Designing a minibinder against the matrilin-2 VWFA domain

The target is the VWFA domain of mouse matrilin-2: DLVFVIDGSKSLGEENFETVKHFVTGIIDSLAVSPKAARVGLLQYSTQVRTEFTLRGFSSAKEMKKAVTHMKYMGKGSMTGLALKHMFERSFTQVEGARPPSTQVPRVAIVFTDGRAQDDVSEWASKAKANGITMYAVGVGKAIEEELQEIASEPIDKHLFYAEDFSTMGEISEKL

The starting binder is: SEARRMRIRMLRFELTLSKMQIPLNQIFLKAAGNDEELAADIRRRIAKRRARKGEVERMLRAEQ

Every structure and outcome below is a prediction, and none comes from measurement.

Round 1 changes binder Phe28 to Val, Arg45 to Ala and Arg49 to Lys. Phe28 rests against target Leu31 and Ala38, Arg45 hydrogen-bonds to the target backbone at Asp29, Ser30 and Leu31, and Arg49 grazes target Ser30. The variant comes out behind in the prediction. Val28 trades target Leu31 for Ala37 and Lys49 meets target Ser30, but Ala45 makes no lasting contact. Losing arginine's hydrogen bonds, where a target helix ends, is a plausible cost.

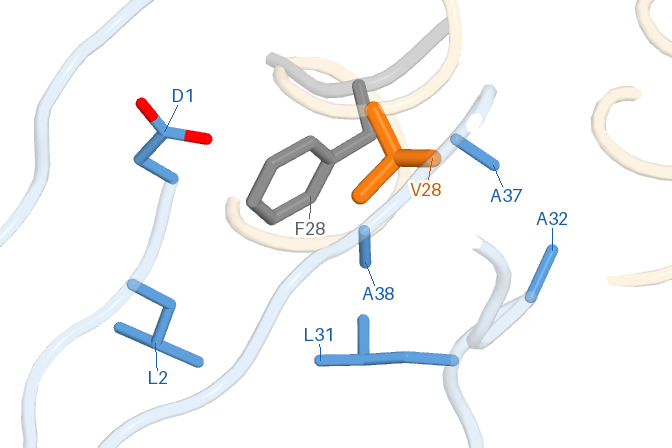
Phe28 to Val near target Leu31, Ala37 and Ala38, with the old side chain gray, the new one orange and target residues blue. Only one of the repeated predictions is pictured each time, with dashes for its possible hydrogen bonds; the text follows the consensus of the predictions, so the two can differ.

Round 2 tries Met20 to Phe, Leu24 to Arg and Phe28 to Ile, all on the binder's first helix. Met20 covers a hydrophobic patch of target Phe23, Ile27, Ile110, Tyr136, Val138 and Phe161, which Leu24 partly shares. This is expected to be a far weaker binder, and it cannot be placed reliably. A rigid ring or a charge may fit that patch poorly.

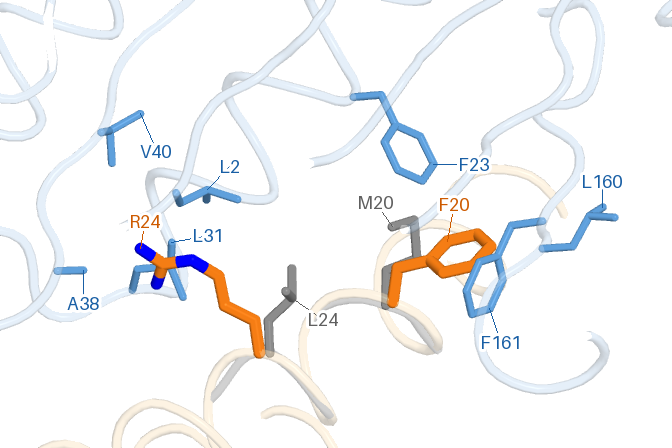
Met20 to Phe and Leu24 to Arg, overlaid on the earlier pose, with target Phe23, Leu31 and Phe161.

Round 3 changes Met6 to Leu and Phe13 to His. Met6 touches target Thr168 and Ile172, while Phe13 lies against target His22, Phe23, Phe166 and Met169. The pair is predicted to be harmless but no help. Leu6 keeps target Ile172 and His13 keeps target Phe23 and Phe166, suggesting that a smaller ring is enough there.

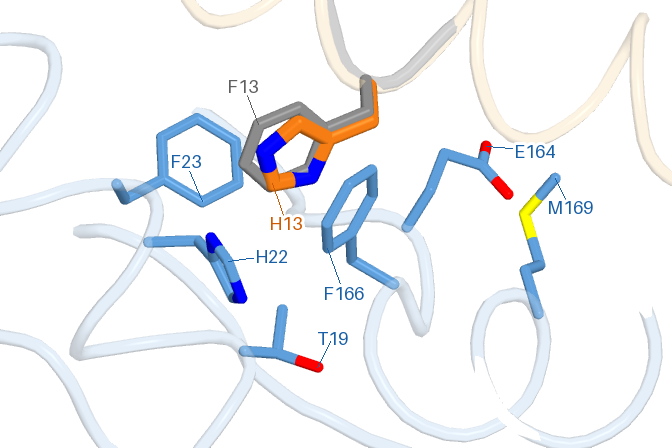
Phe13 to His among target His22, Phe23, Phe166 and Met169.

Round 4 combines Met20 to Leu, on the hydrophobic patch, with Ala31 to Pro, beside target Pro106. It ranks about level with the current lead, which is still the starting design. Leu20 holds all of the target patch except Val138, and Pro31 stays against target Pro106. Leucine probably works because it resembles methionine in size and greasiness.

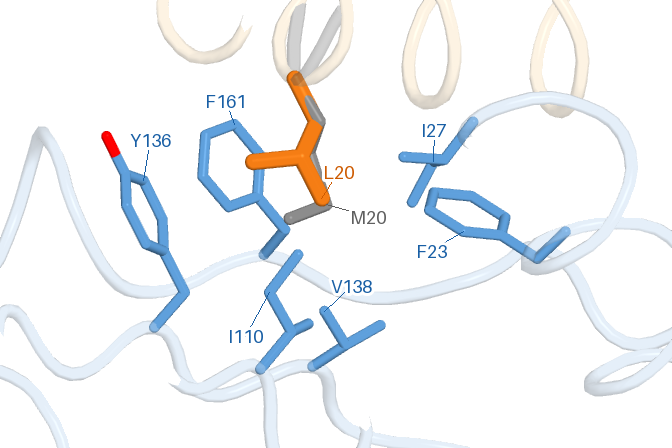
Met20 to Leu with target Phe23, Ile27, Ile110, Tyr136, Val138 and Phe161.

In round 5 the changes are Met10 to Tyr, Phe28 to Lys and Arg45 to Thr. Met10 touches target Met169 and Ile172, and the other two both meet target Leu31. The set is computed to be unfavorable. Tyr10 keeps the same partners and Lys28 hydrogen-bonds to the target Leu31 backbone, but Thr45 only brushes target Ser30. Threonine seems too short to replace arginine's bonds.

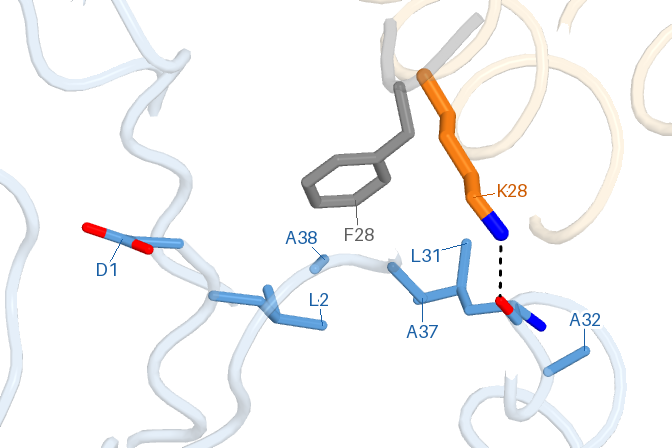
Phe28 to Lys beside target Leu31, Ala37 and Ala38.

Round 6 takes Arg9 to Ile, Ile42 to Lys and Arg45 to Asn. Arg9 skims target Asp165, Phe166 and Met169, Ile42 skims target Ala32, and Arg45 supplies the backbone bonds. The prediction puts this far behind, with no dependable pose. Shortening Arg45 may contribute, but the changes cannot be separated.

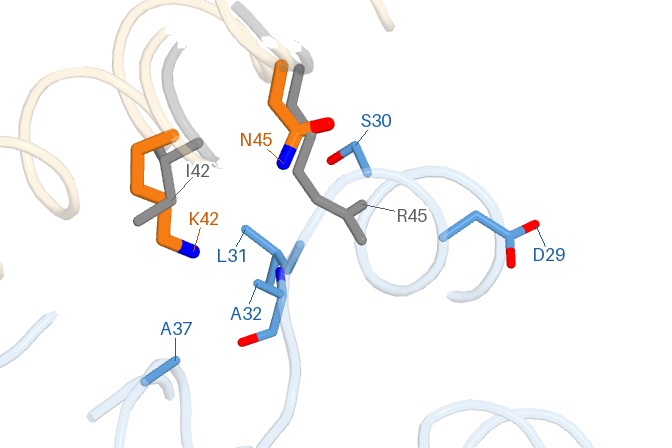
Arg45 to Asn and Ile42 to Lys near target Asp29, Ser30, Leu31 and Ala32.

Round 7 changes Arg12 to Ala, Lys19 to Arg and Leu24 to Ala. Arg12 contacts target Glu164, Lys19 lies on target Phe161, and Leu24 meets target Ile27, Ile110 and Tyr136. The combination is predicted to be harmful. Its placement is uncertain, so a gap left by alanine at the hydrophobic patch is only a guess.

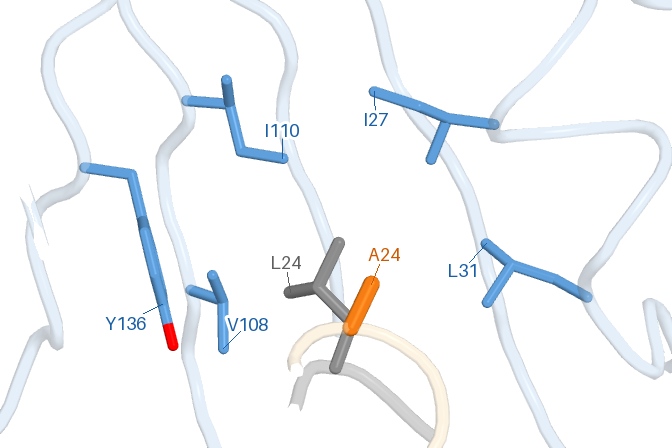
Leu24 to Ala with target Ile27, Ile110 and Tyr136.

Round 8 brings Leu17 to Gln, Met20 to Lys and Arg45 to Lys. Leu17 lies along a target helix at Phe23, Gly26 and Ile27, next to Met20's patch. The variant ranks far worse and has no trustworthy pose. Burying lysine's charge among hydrophobic residues is a likely problem.

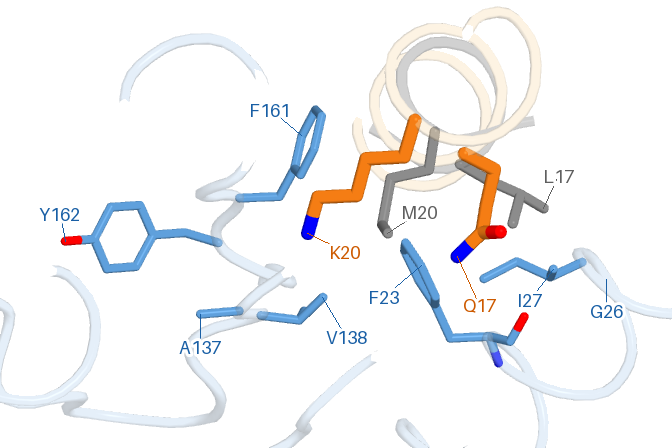
Met20 to Lys and Leu17 to Gln, overlaid on the earlier pose, with target Phe23, Gly26, Ile27 and Phe161.

Round 9 tests Phe13 to Tyr, Pro23 to Leu and Arg45 to Gln. Binder Pro23 hardly reaches target Tyr136, while Phe13 and Arg45 engage opposite ends of the target stretch from His22 to Ala32. The prediction is essentially unchanged. Tyr13 hydrogen-bonds to target His22 and the target Phe23 backbone, Leu23 meets target Tyr136 and Phe161, and Gln45 merely rests on target Ser30. The gains may offset arginine's lost bonds.

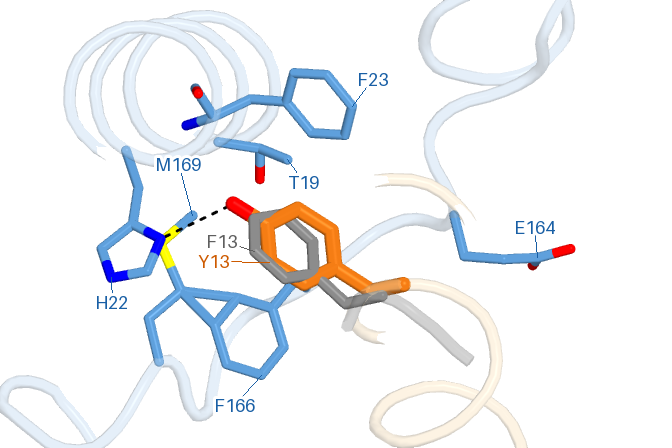
Phe13 to Tyr among target Thr19, His22, Phe23 and Phe166.

Round 10 changes Met10 to Phe, Met20 to Trp and Phe28 to Tyr, at sites facing target Ile172, the hydrophobic patch and target Ala38 respectively. A much weaker binder is expected, and no reliable arrangement emerges. Tryptophan may be too bulky at position 20, as phenylalanine may have been.

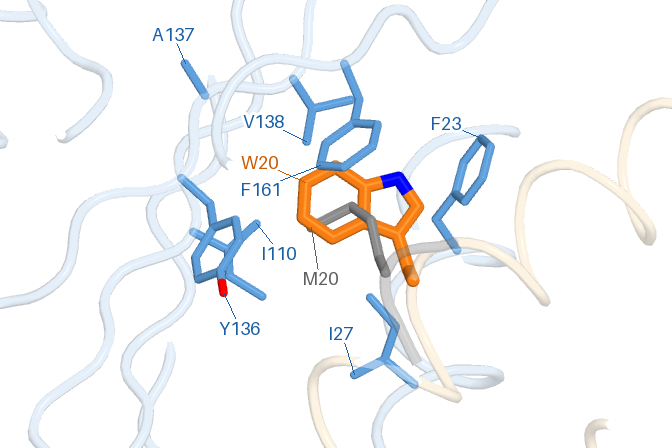
Met20 to Trp with target Phe23, Ile110, Tyr136 and Phe161.

Round 11 pairs Phe13 to Leu with Arg45 to Ile, replacing the ring against target Phe23 and the side chain bonded to the backbone around target Ser30. It ranks worse. Leu13 only grazes target Thr19 and Phe23, and Ile45 touches target Ser30 without hydrogen bonding. Either loss could matter.

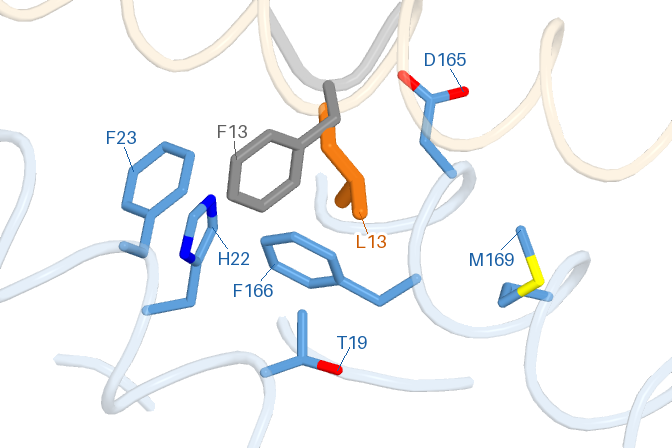
Phe13 to Leu near target Thr19, His22 and Phe23.

Round 12 changes Phe13 to Tyr, Thr16 to Glu and Ala31 to Trp. Phe13 and Thr16 share target Phe23, Thr16 also touches target Phe161, and Ala31 meets only target Pro106. The variant comes out ahead in the prediction and becomes the current lead. Each new side chain hydrogen-bonds to target backbone: Tyr13 at His22 and Phe23, Glu16 at Tyr162, and Trp31 at Thr103. Trp31 also spreads over target Ala37, Val105 and Pro106. Anchoring on both sides of the hydrophobic patch probably helps, though no single change can take the credit.

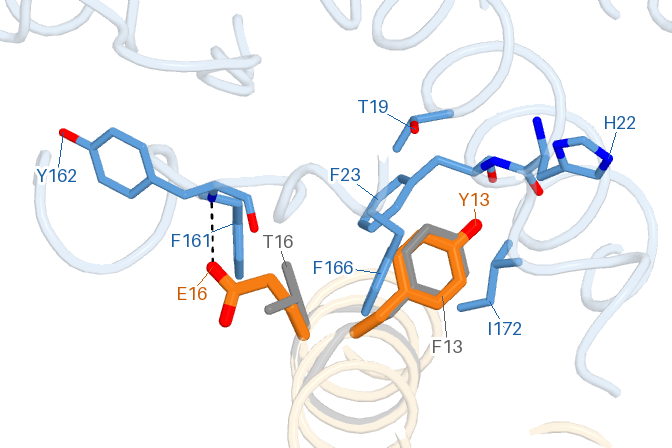
Phe13 to Tyr and Thr16 to Glu with target His22, Phe23, Phe161 and Tyr162.

Round 13 tries Met10 to Leu, Gln21 to Leu and Phe28 to Tyr. In the current lead, Met10 touches target Leu176, Gln21 hydrogen-bonds to the target Gly26 backbone, and Phe28 meets target Ala38 and Pro106. The result is computed to be unfavorable. Leu10 contacts target Met169 and Ile172, and Tyr28 bonds to the target Asp1 backbone. Leu21 lies on target Ile27 and Ser30 without glutamine's bond, and binder Leu24 slips off target Ile110 and Tyr136, losses that may outweigh the gains.

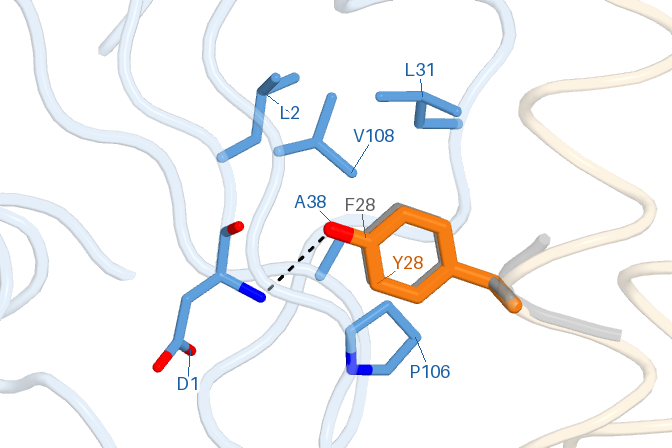
Phe28 to Tyr near target Asp1, Ala38 and Pro106.

Round 14 makes Arg12 to His and Met20 to Lys. Arg12 now scarcely reaches target Glu164, whereas Met20 still covers the patch. The pair is predicted to be very harmful, leaving no credible pose. Since Arg12 contributes so little contact, a buried charge at position 20 is the likelier cause.

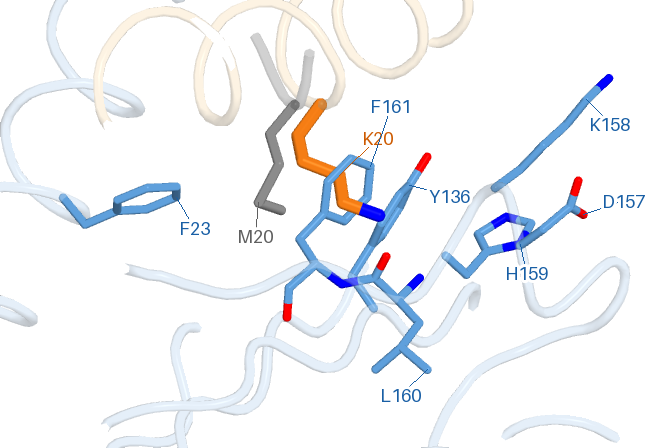
Met20 to Lys, overlaid on the earlier pose, with target Phe23, Tyr136 and Phe161.

Round 15 changes binder Ile27 to Val and Arg45 to Met. That isoleucine sits against target Pro106, Val108 and Tyr136, and Arg45 retains its backbone bonds. The variant falls far behind in the prediction and cannot be positioned with confidence. Methionine cannot donate arginine's hydrogen bonds and valine has less reach, so both may cost something.

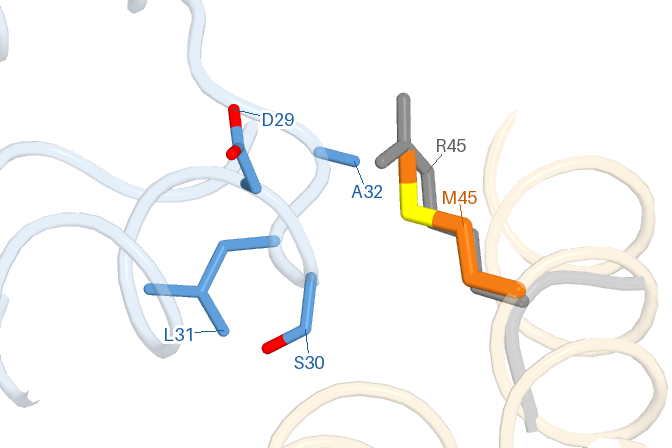
Arg45 to Met beside target Asp29, Ser30, Leu31 and Ala32.

Round 16 takes Met6 to Arg and Pro23 to Thr. Met6 now contacts target Met169, and Pro23 just brushes target Tyr136. This is expected to be a stronger binder, and both changes carry forward. Arg6 only skims target Phe166 and Ser167, while Thr23 settles against target Tyr136. Removing a proline from within the helix may also steady it, although the two effects are not isolated.

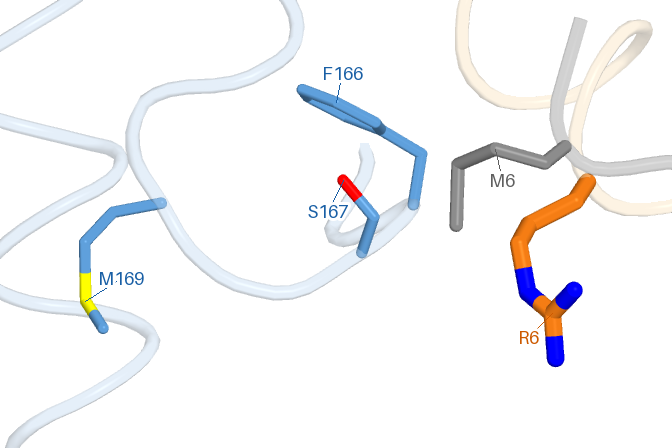
Met6 to Arg near target Phe166, Ser167 and Met169.

Round 17 changes Ser18 to Leu, Ile22 to Leu and Phe28 to Tyr. The first two have no consistent target contact, and Phe28 touches target Ala38. The variant ranks better and takes over as the current lead. The leucines still make no lasting contact, Tyr28 adds a hydrogen bond to the target Asp1 backbone, and binder Asn25 gains one to target Ser30. The tyrosine hydroxyl may help, with other changes masking it in rounds 10 and 13, but leucine's preference for helices could also contribute.

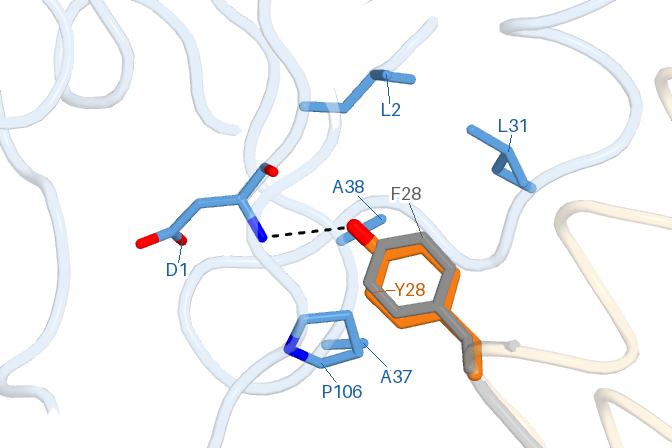
Phe28 to Tyr with target Asp1, Leu31 and Ala38.

Round 18 tests Glu16 to Phe, Asn25 to Tyr and Tyr28 to Leu. The old residues hydrogen-bond to the target backbone at Tyr162, Ser30 and Asp1 respectively. The set is computed to be strongly unfavorable, and its pose is unresolved. Giving up those polar anchors together is a reasonable explanation.

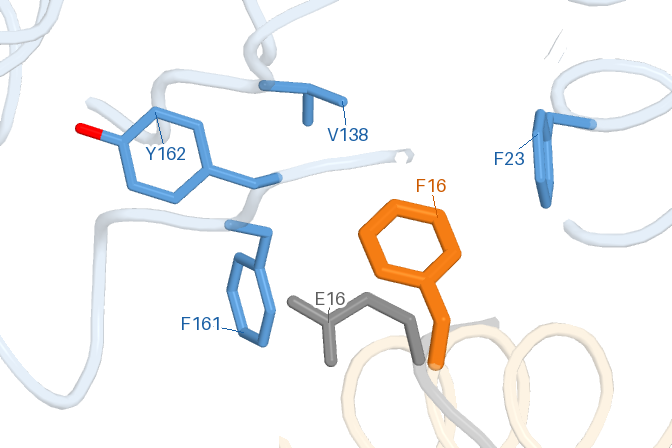
Glu16 to Phe near target Phe23, Val138, Phe161 and Tyr162.

Round 19 changes Tyr13 to Phe and Leu17 to Gln. Tyr13 bonds to the target Phe23 backbone, and Leu17 lies on target Phe23 and Gly26. The prediction is about even, so the current lead stays. Phe13 touches target Thr19, His22 and Phe23, while Gln17 bonds to the target backbone at His22 and Phe23, perhaps taking over the hydroxyl's job.

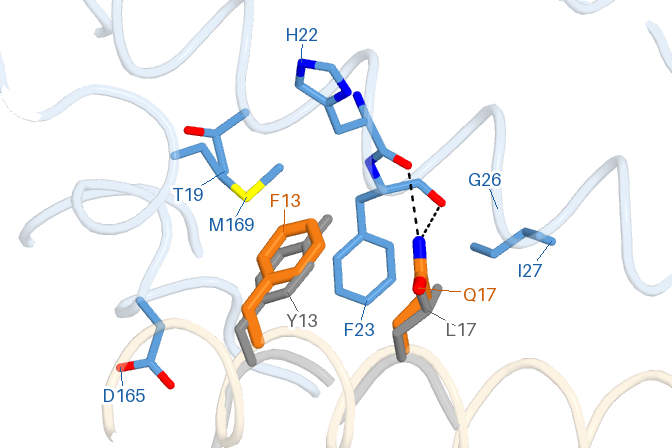
Tyr13 to Phe and Leu17 to Gln with target Thr19, His22, Phe23 and Gly26.

The best design overall comes from round 17 and is predicted to be a far stronger binder than the start. It carries Met6 to Arg, Phe13 to Tyr, Thr16 to Glu, Ser18 to Leu, Ile22 to Leu, Pro23 to Thr, Phe28 to Tyr and Ala31 to Trp.

Its sequence is: SEARRRRIRMLRYELELLKMQLTLNQIYLKWAGNDEELAADIRRRIAKRRARKGEVERMLRAEQ

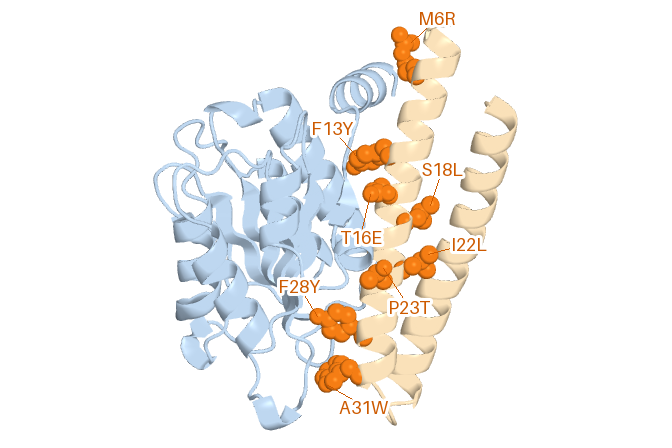
The whole final complex, with the target pale blue, the binder pale orange and side chains that differ from the start as orange spheres.

For this target, the predictions favor a binder helix with a hydrophobic center flanked by hydrogen bonds to the target backbone. Binder position 20 suits Met or Leu against target Ile27, Ile110, Tyr136 and Phe161, supported by binder Leu24 and Ile27. Position 13 does best with a ring against target Phe23. The favored combinations put Glu16 at target Tyr162, Thr23 at target Tyr136, Tyr28 at target Asp1 and Trp31 on the target loop from Thr103 to Pro106. They also keep binder Gln21, Asn25 and Arg45 bonded to the target backbone between Gly26 and Leu31.

The predictions argue against lysine or a large ring at binder position 20, a charged or tiny residue at 24, and trading polar anchors for hydrophobic side chains without replacing their bonds. Arg45 looks worth keeping, since every variant without it falls behind except one with glutamine, which draws level. Because the changes always come in groups, each of these preferences is an inference.